Target, a bacterial VOC domain-containing protein: MPRRVALVSLLVADYDEAIAFYVGKLGFSLVEDTDMGHGKRWVVVSPGGDGTQFLLARAVGEQAEAIGRQGGGRVWLFLHTDDFAGDHARMSQAGVRFLEEPRHEAYGTVVVFEDLSGNRWDLMQPKA

Starting binder, a nanobody (VHH) of 112 residues: EVQLVESGGGLVQAGGSLRLSCVASGITVSKSQLAWYRQPPGNERDWVATIVRKYTIYADSVKGRFTVSRDNAKNTLYLQMNSLEPEDTATYYCWDQKNQIWGQGTLVTVSS

Modelled complex:
């Protein structure tokens, strides 16, 4: 059986603010939100499909210094879409911060955006 | 087969109110992640509100004016729109996240 990365943890300051961003502004599904006790929740969101999902993990202690810095200043995560124009427009109208105008490269159309915490993502429609 | 049918759109004066309905079949509204989007003339669809589990989430532009709710007995999603402004003029769509299904839309026109 092949192995795959099932979850990537996104460090966040607040669960409900993160849910509002990923589920509302980005349109991700809320896969799970389970109370684990002692203020801890297991919150999973998905962009769709059968790929890697994201754990919204509230940062504690020293982890707070990594909020928004999980990619070390580089583009960290790469979100593919089959409707770049639609997604870019909807995310822009919802207030998602894009760091550039869309670029049309040989490999596809791409634009860098910031998530709620300041981590950088590519929104990309690969060329067919 | 999943189907979503919006209704309740029409012409309303600024400051007025309107309630939109989205009747669902093929899904159970109470167990679904559903959203309202709107498409202003000549533009792409904008996110308005999402309802999932016990959460209701609103775009900043509509917070305090719009309320999303469900009627489980009628398998229907509602959007109550108050204090309408001309900028709210759009075709309003309901959307089912799991199946990626849109309704046909209902037109709301807000006159000044």

The site on the target combined a helix (D16, I19, A20, V23, G24, K25), the loop and strand that follow it (G27 to D33), R41 on another strand, and a second helical patch around A89, R90 and Q93. Residues are numbered sequentially along each chain, with no antibody numbering scheme. Every structure and outcome described here was computed, and none was measured.

In the starting model, binder Q33 in CDR1 hydrogen-bonded to the backbone of target F28 and L30, and binder Q97 in CDR3 to that of target G27, with both resting against target S29. CDR2 residues V52, R53 and Y55 lay along the target strand, while I57 sat on the helix. From the framework, Y37, E44 and D46 met the target's second helical patch, and W47 covered target G24 and K25. Each mutant was compared with the parent sequence, meaning the best design up to that point.

## Mutant 1: V52L, I57N

The V52L/I57N variant was predicted to leave the nanobody far less able to bind the target. In the parent, binder V52 had rested against target L30, and binder I57 against target A20 and V23. The mutant could not be placed reliably. A polar amide probably suited the nonpolar helix face poorly, though the larger leucine may also have mattered.

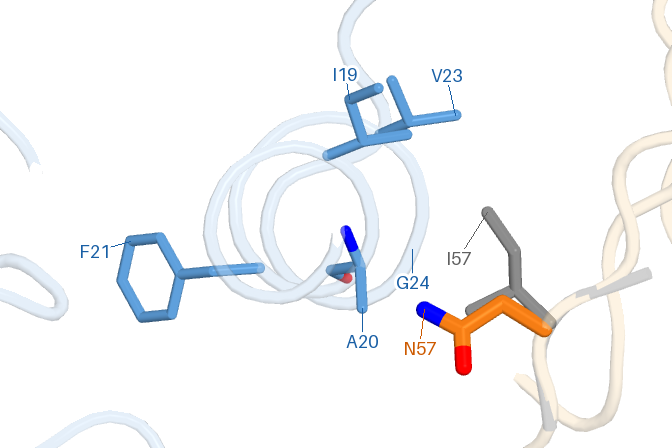
I57N overlaid on the parent's pose near target A20 and V23, with the old side chain in gray, the new one in orange and target residues in blue. These views use one predicted model apiece and draw its polar contacts as dashes; the text goes by what most predictions agree on, which may be fewer bonds.

## Mutant 2: R53K, K54R, I57L

It seemed from the models that R53K, K54R and I57L together left affinity higher. Binder R53 had touched target E32 and hydrogen-bonded to the backbone of target V31, whereas K53 lay against target L30. Position 54 had no consistent contact before or after. Binder L57 kept the hydrophobic contact with target A20 and V23, in a different shape. No single mutation could be credited, and all three entered the parent sequence.

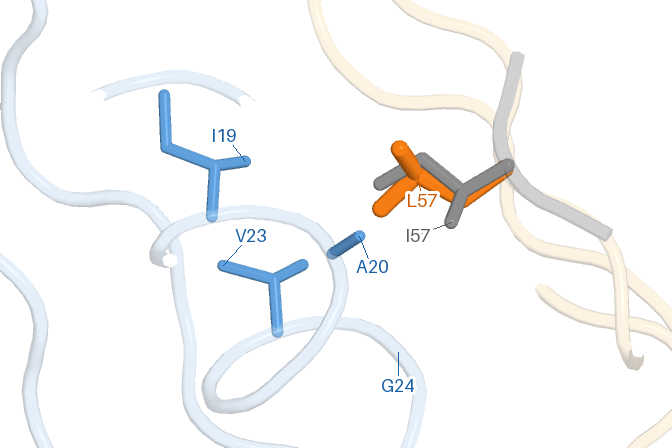
I57L beside target I19, A20, V23 and G24.

## Mutant 3: T50V, L57M

Our calculations indicated that T50V with L57M strongly disfavored complex formation. Binder T50, in CDR2, had only grazed target V23 and G24, next to where L57 met the helix. No dependable binding mode emerged. Both replacements were nonpolar, so hydrophobic character alone was apparently not enough here.

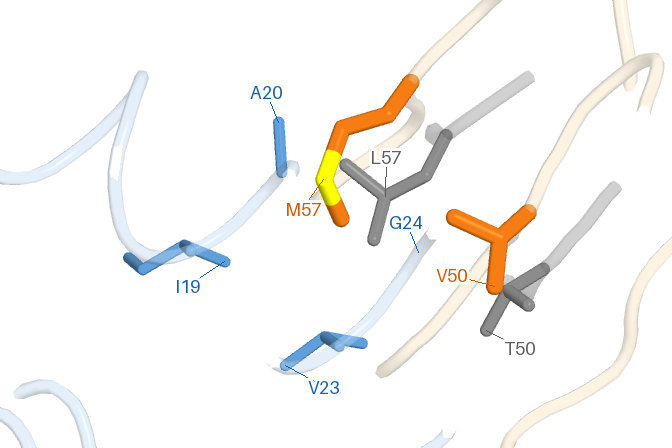
L57M and T50V near target I19, A20, V23 and G24.

## Mutant 4: Y55H, T56E

The Y55H/T56E variant was expected to make the nanobody better able to bind. Like the tyrosine before it, binder H55 touched target L30 and hydrogen-bonded to target D33, although it no longer also lay against D33. Position 56 had no lasting contact in either form, and binder L57 now reached target I19 too. The smaller ring may have let CDR2 settle closer to the helix, but T56E could have contributed. Both mutations were carried forward.

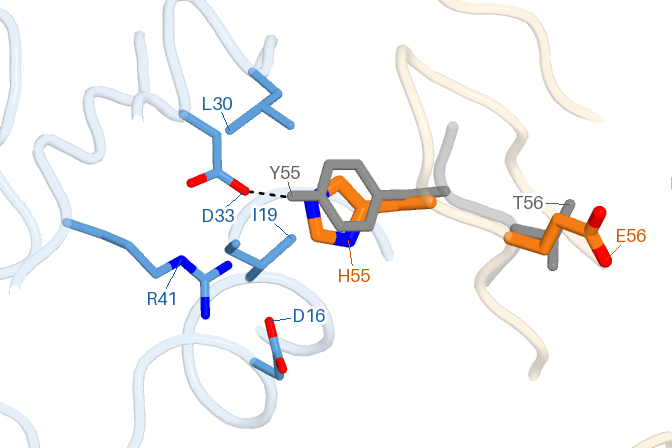
Y55H and T56E with target D16, I19, L30, D33 and R41.

## Mutant 5: Q33D, T50S, L57D

Q33D, T50S and L57D appeared to leave predicted affinity much lower. The mutant's position on the target was uncertain. Aspartate is shorter than glutamine and lacks its amide donor, so it probably could not reproduce the bonds from binder Q33 to the target backbone. L57D also offered a charge to nonpolar target I19, A20 and V23, while T50S removed a methyl group nearby.

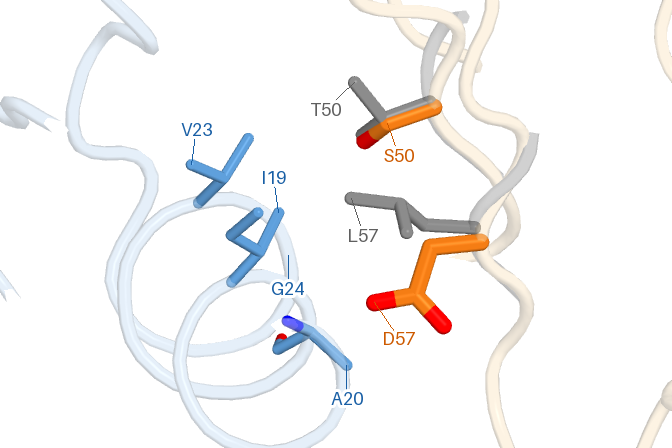
L57D and T50S overlaid on the parent's pose beside target I19, A20, V23 and G24.

## Mutant 6: Q33F, R54K

The calculations indicated that Q33F with R54K weighed heavily against complex formation. No convincing complex was found. A phenylalanine side chain cannot hydrogen-bond to the backbone of target F28 and L30 as binder Q33 had. In this parent, binder R54 also formed a salt bridge with target D33, despite lying near the like charge of target R41. Lysine kept the charge but changed its geometry, so either mutation could have mattered.

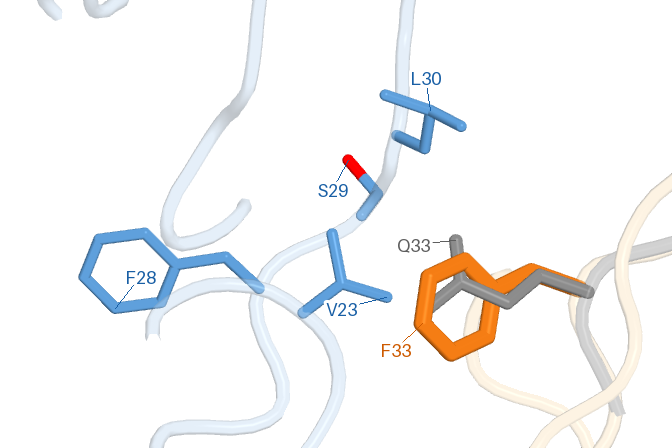
Q33F overlaid on the parent's pose next to target F28, S29 and L30.

## Mutant 7: T50N, L57S

The T50N/L57S variant was predicted to be much less able to bind. The models did not settle on an arrangement. Serine offered little to replace the contact of binder L57 with target I19, A20 and V23, and asparagine put an amide where binder T50 had brushed the same helix. Either could have spoiled the fit.

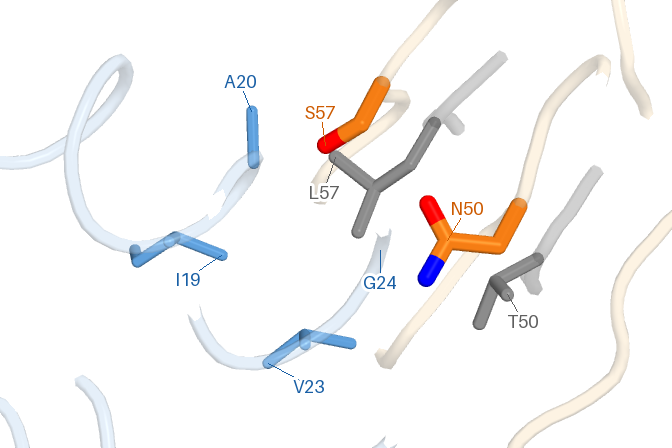
L57S and T50N facing target I19, A20, V23 and G24.

## Mutant 8: Q33L, V52I

In the models, Q33L with V52I left affinity far lower. No trustworthy structure resulted. Leucine approximates glutamine in size but lacks the amide that had bonded to the target backbone, a plausible cause. Isoleucine also added bulk where binder V52 had met target L30.

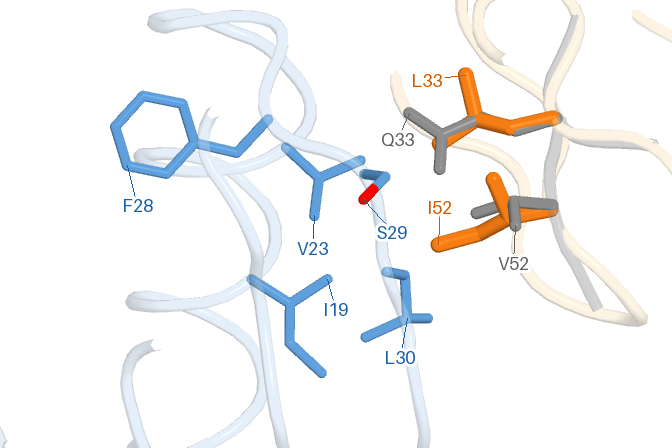
Q33L and V52I overlaid on the parent's pose near target V23, F28, S29 and L30.

## Mutant 9: Q33F, K53Y

Our calculations indicated that Q33F with K53Y greatly disfavored the complex. The binding mode was unresolved. Binder K53, which had lain against target L30, became a neutral ring near an acidic stretch of the target. Every mutant that had replaced binder Q33 had fared badly, suggesting that its backbone hydrogen bonds mattered, though it was never changed alone.

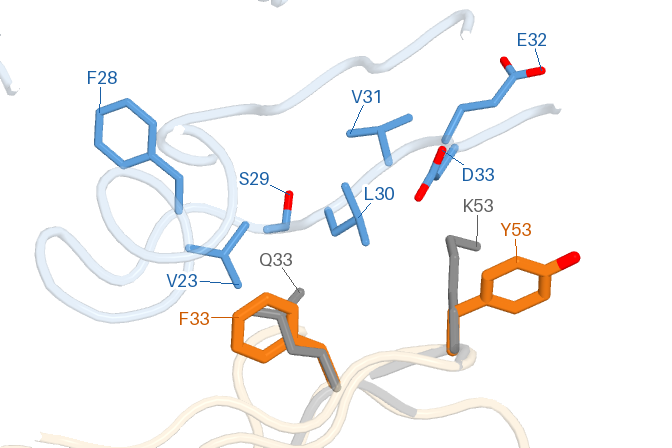
Q33F and K53Y overlaid on the parent's pose along target F28 to D33.

## Mutant 10: T50V

The T50V variant was expected to leave the nanobody far less able to bind. Binder T50 had made only glancing contact with target V23 and G24, and V50 rested against V23. These contacts did not explain the loss. Valine has nearly the shape of threonine, so the hydroxyl may have been needed, and the poor results of mutants containing T50S or T50N left open a need for the methyl too. T50V alone could also have accounted for mutant 3.

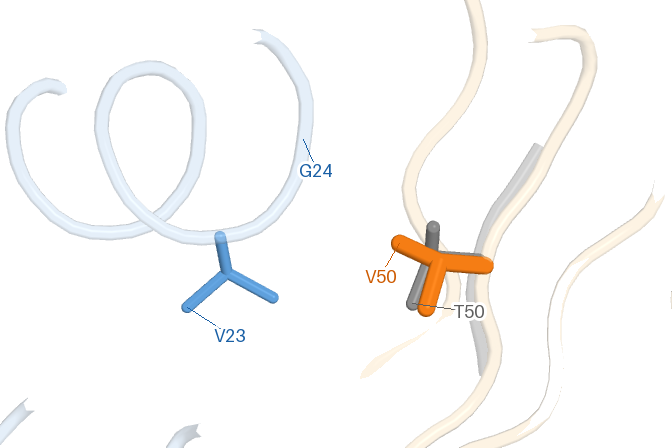
T50V next to target V23 and G24.

## Mutant 11: H55N

It seemed that H55N left predicted affinity lower. Binder N55 kept the hydrogen bond to target D33 but lost the contact that histidine had made with target L30. The polar bond alone was apparently insufficient, and the ring probably supplied useful packing surface.

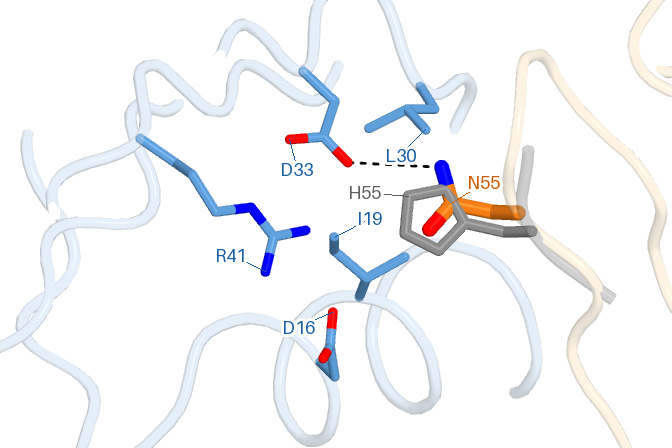
H55N among target D16, I19, L30, D33 and R41.

## Mutant 12: T50S, Q97K

The calculations indicated that T50S with Q97K strongly disfavored complex formation. The nanobody had no well-defined placement. Binder Q97, which in this parent simply lay against target S29, became longer and positively charged. Because the sensitive T50 changed too, the lysine's share of the loss was unclear.

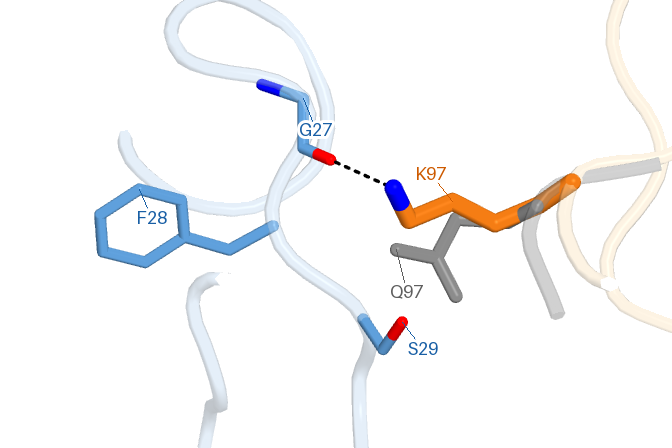
Q97K near target G27, F28 and S29.

## Mutant 13: Q97D

The Q97D variant was predicted to leave the nanobody better able to bind. Binder D97 stayed against target S29 and added a hydrogen bond to it, for which a short carboxylate is a good acceptor. Elsewhere, binder H55 shifted its contact from target L30 to I19, and framework D60 gained a salt bridge with target K25. The benefit may therefore have come from both the new bond and a small reseating of the nanobody. Q97D joined the parent sequence.

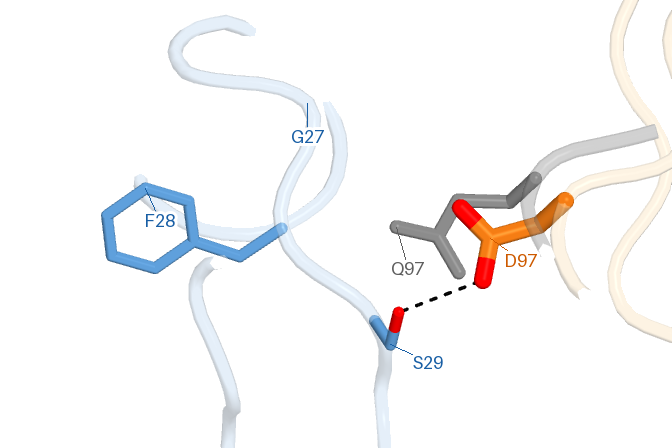
Q97D near target G27, F28 and S29.

## Mutant 14: V52L, L57N, D97N

Together, V52L, L57N and D97N appeared to leave computed affinity much lower. No reliable complex was obtained. As in mutant 1, a larger binder residue faced target L30 and an amide faced the nonpolar target helix, which may have been enough to explain the result. The effect of removing the charge beside target S29 could not be separated.

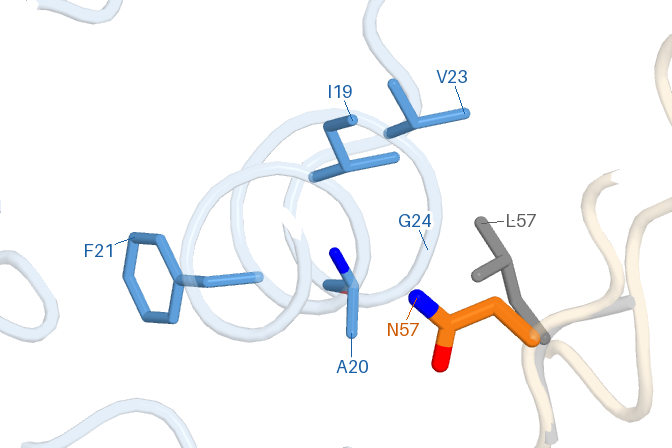
L57N overlaid on the parent's pose by target I19, A20, V23 and G24.

## Mutant 15: Q100K

Our calculations indicated that Q100K was roughly neutral toward complex formation. This CDR3 position made no persistent contact with the target as glutamine or lysine, which probably explained why the added charge mattered so little. The parent sequence was retained.

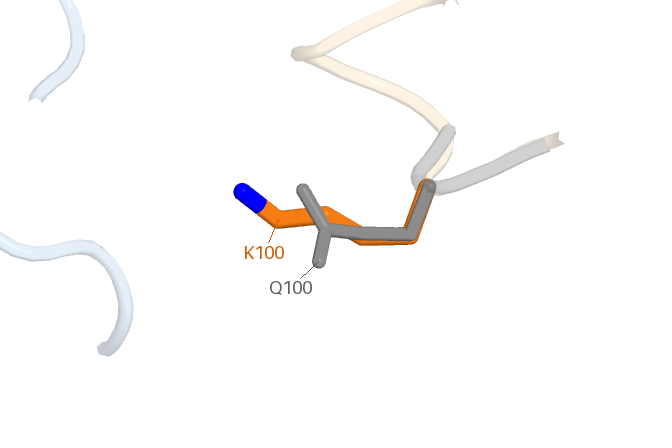
Q100K, with no target residue close enough to be shown.

## Mutant 16: V52S

The V52S variant was expected to be far less able to bind. Binder V52 had supplied a compact nonpolar surface to target L30, and with a small, polar serine there the complex could not be modelled with confidence. Mutants carrying leucine or isoleucine at this position had also done badly, suggesting that size mattered as well as hydrophobicity, although they had other mutations.

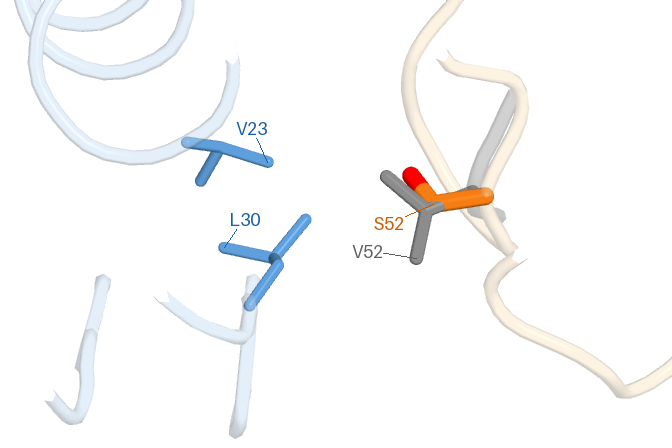
V52S overlaid on the parent's pose beside target V23 and L30.

## Mutant 17: H55Y, D97L

It seemed from the models that H55Y with D97L left affinity lower. Binder Y55 hydrogen-bonded to target D16 and R41 as well as D33, and touched target L30 as well as I19. However, binder L97 kept contact with target S29 without the hydrogen bond, binder K53 lost its contact with target E32, and binder L57 lost target I19. The larger ring may have displaced its neighbors, or the missing bond may have dominated. Extra contacts at one position did not ensure a better interface.

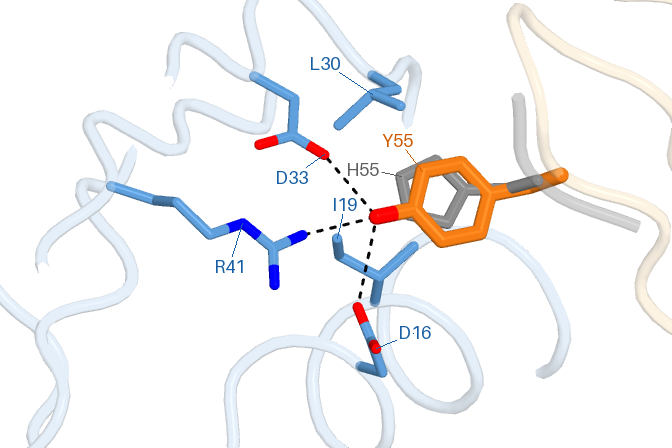
H55Y among target D16, I19, L30, D33 and R41.

## Mutant 18: V52M, H55Q, L57Y

The calculations indicated that V52M, H55Q and L57Y heavily disfavored the complex. The mutant's orientation remained in doubt. Larger side chains replaced binder V52 against target L30 and binder L57 against the target helix, while position 55 lost the ring that had met target I19. Crowding was plausible, but no one mutation could be blamed.

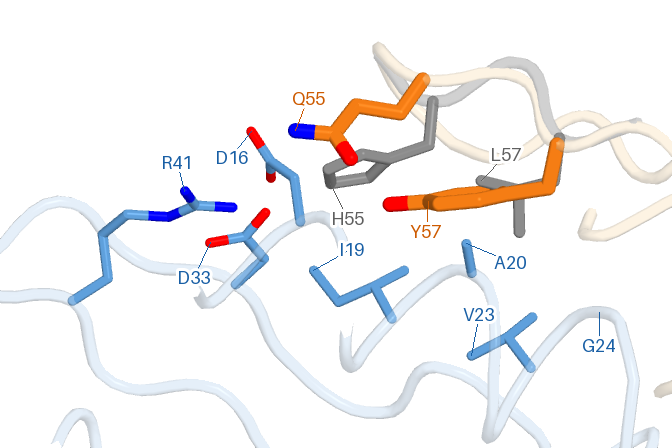
L57Y and H55Q overlaid on the parent's pose near target I19, A20, V23 and D33.

## Mutant 19: K53R, L57S

The K53R/L57S variant was predicted to leave the nanobody much less able to bind. Binder R53 still touched target E32 but not L30, and binder S57 touched only target A20, giving up I19 and V23. Arginine had been tolerated in the starting design, so the lost coverage of the helix was the likelier cause.

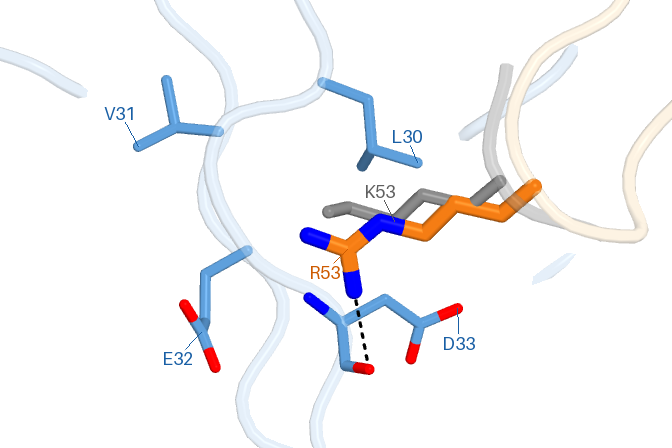
K53R along target L30, V31, E32 and D33.

## The final design

The best design overall was mutant 13: EVQLVESGGGLVQAGGSLRLSCVASGITVSKSQLAWYRQPPGNERDWVATIVKRHELYADSVKGRFTVSRDNAKNTLYLQMNSLEPEDTATYYCWDDKNQIWGQGTLVTVSS

It carried R53K, K54R, Y55H, T56E, I57L and Q97D. It was predicted to bind far better than the starting nanobody, and its interface was modelled with confidence.

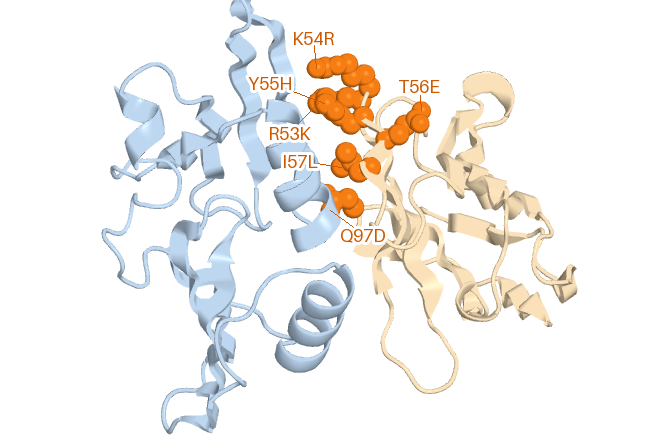
The whole final complex, with the target in pale blue, the binder in pale orange and the side chains that differ from the start as orange spheres.

## What the target wanted from a binder

The predictions favored a closely fitted CDR2 across the target's helix and strand. That meant valine at binder position 52 against target L30, a branched hydrophobic residue such as leucine at 57 against target I19, A20 and V23, and threonine at 50 despite its faint contact. At 55, histidine combined packing with a hydrogen bond to target D33.

Around this core, the models favored glutamine at binder position 33 to bond with the backbone of target F28 and L30, and aspartate at 97 to bond with target S29. Binder K53 and R54 set positive side chains beside target E32 and D33, though neither was tested alone. Framework Y37, E44, D46, W47 and D60 completed the interface and were never varied.

The clearest changes to avoid, each predicted to be harmful alone, were T50V, V52S and H55N. On the weaker evidence of combined mutations, the predictions also argued against replacing Q33, enlarging position 52, or putting polar, charged or aromatic side chains at 57.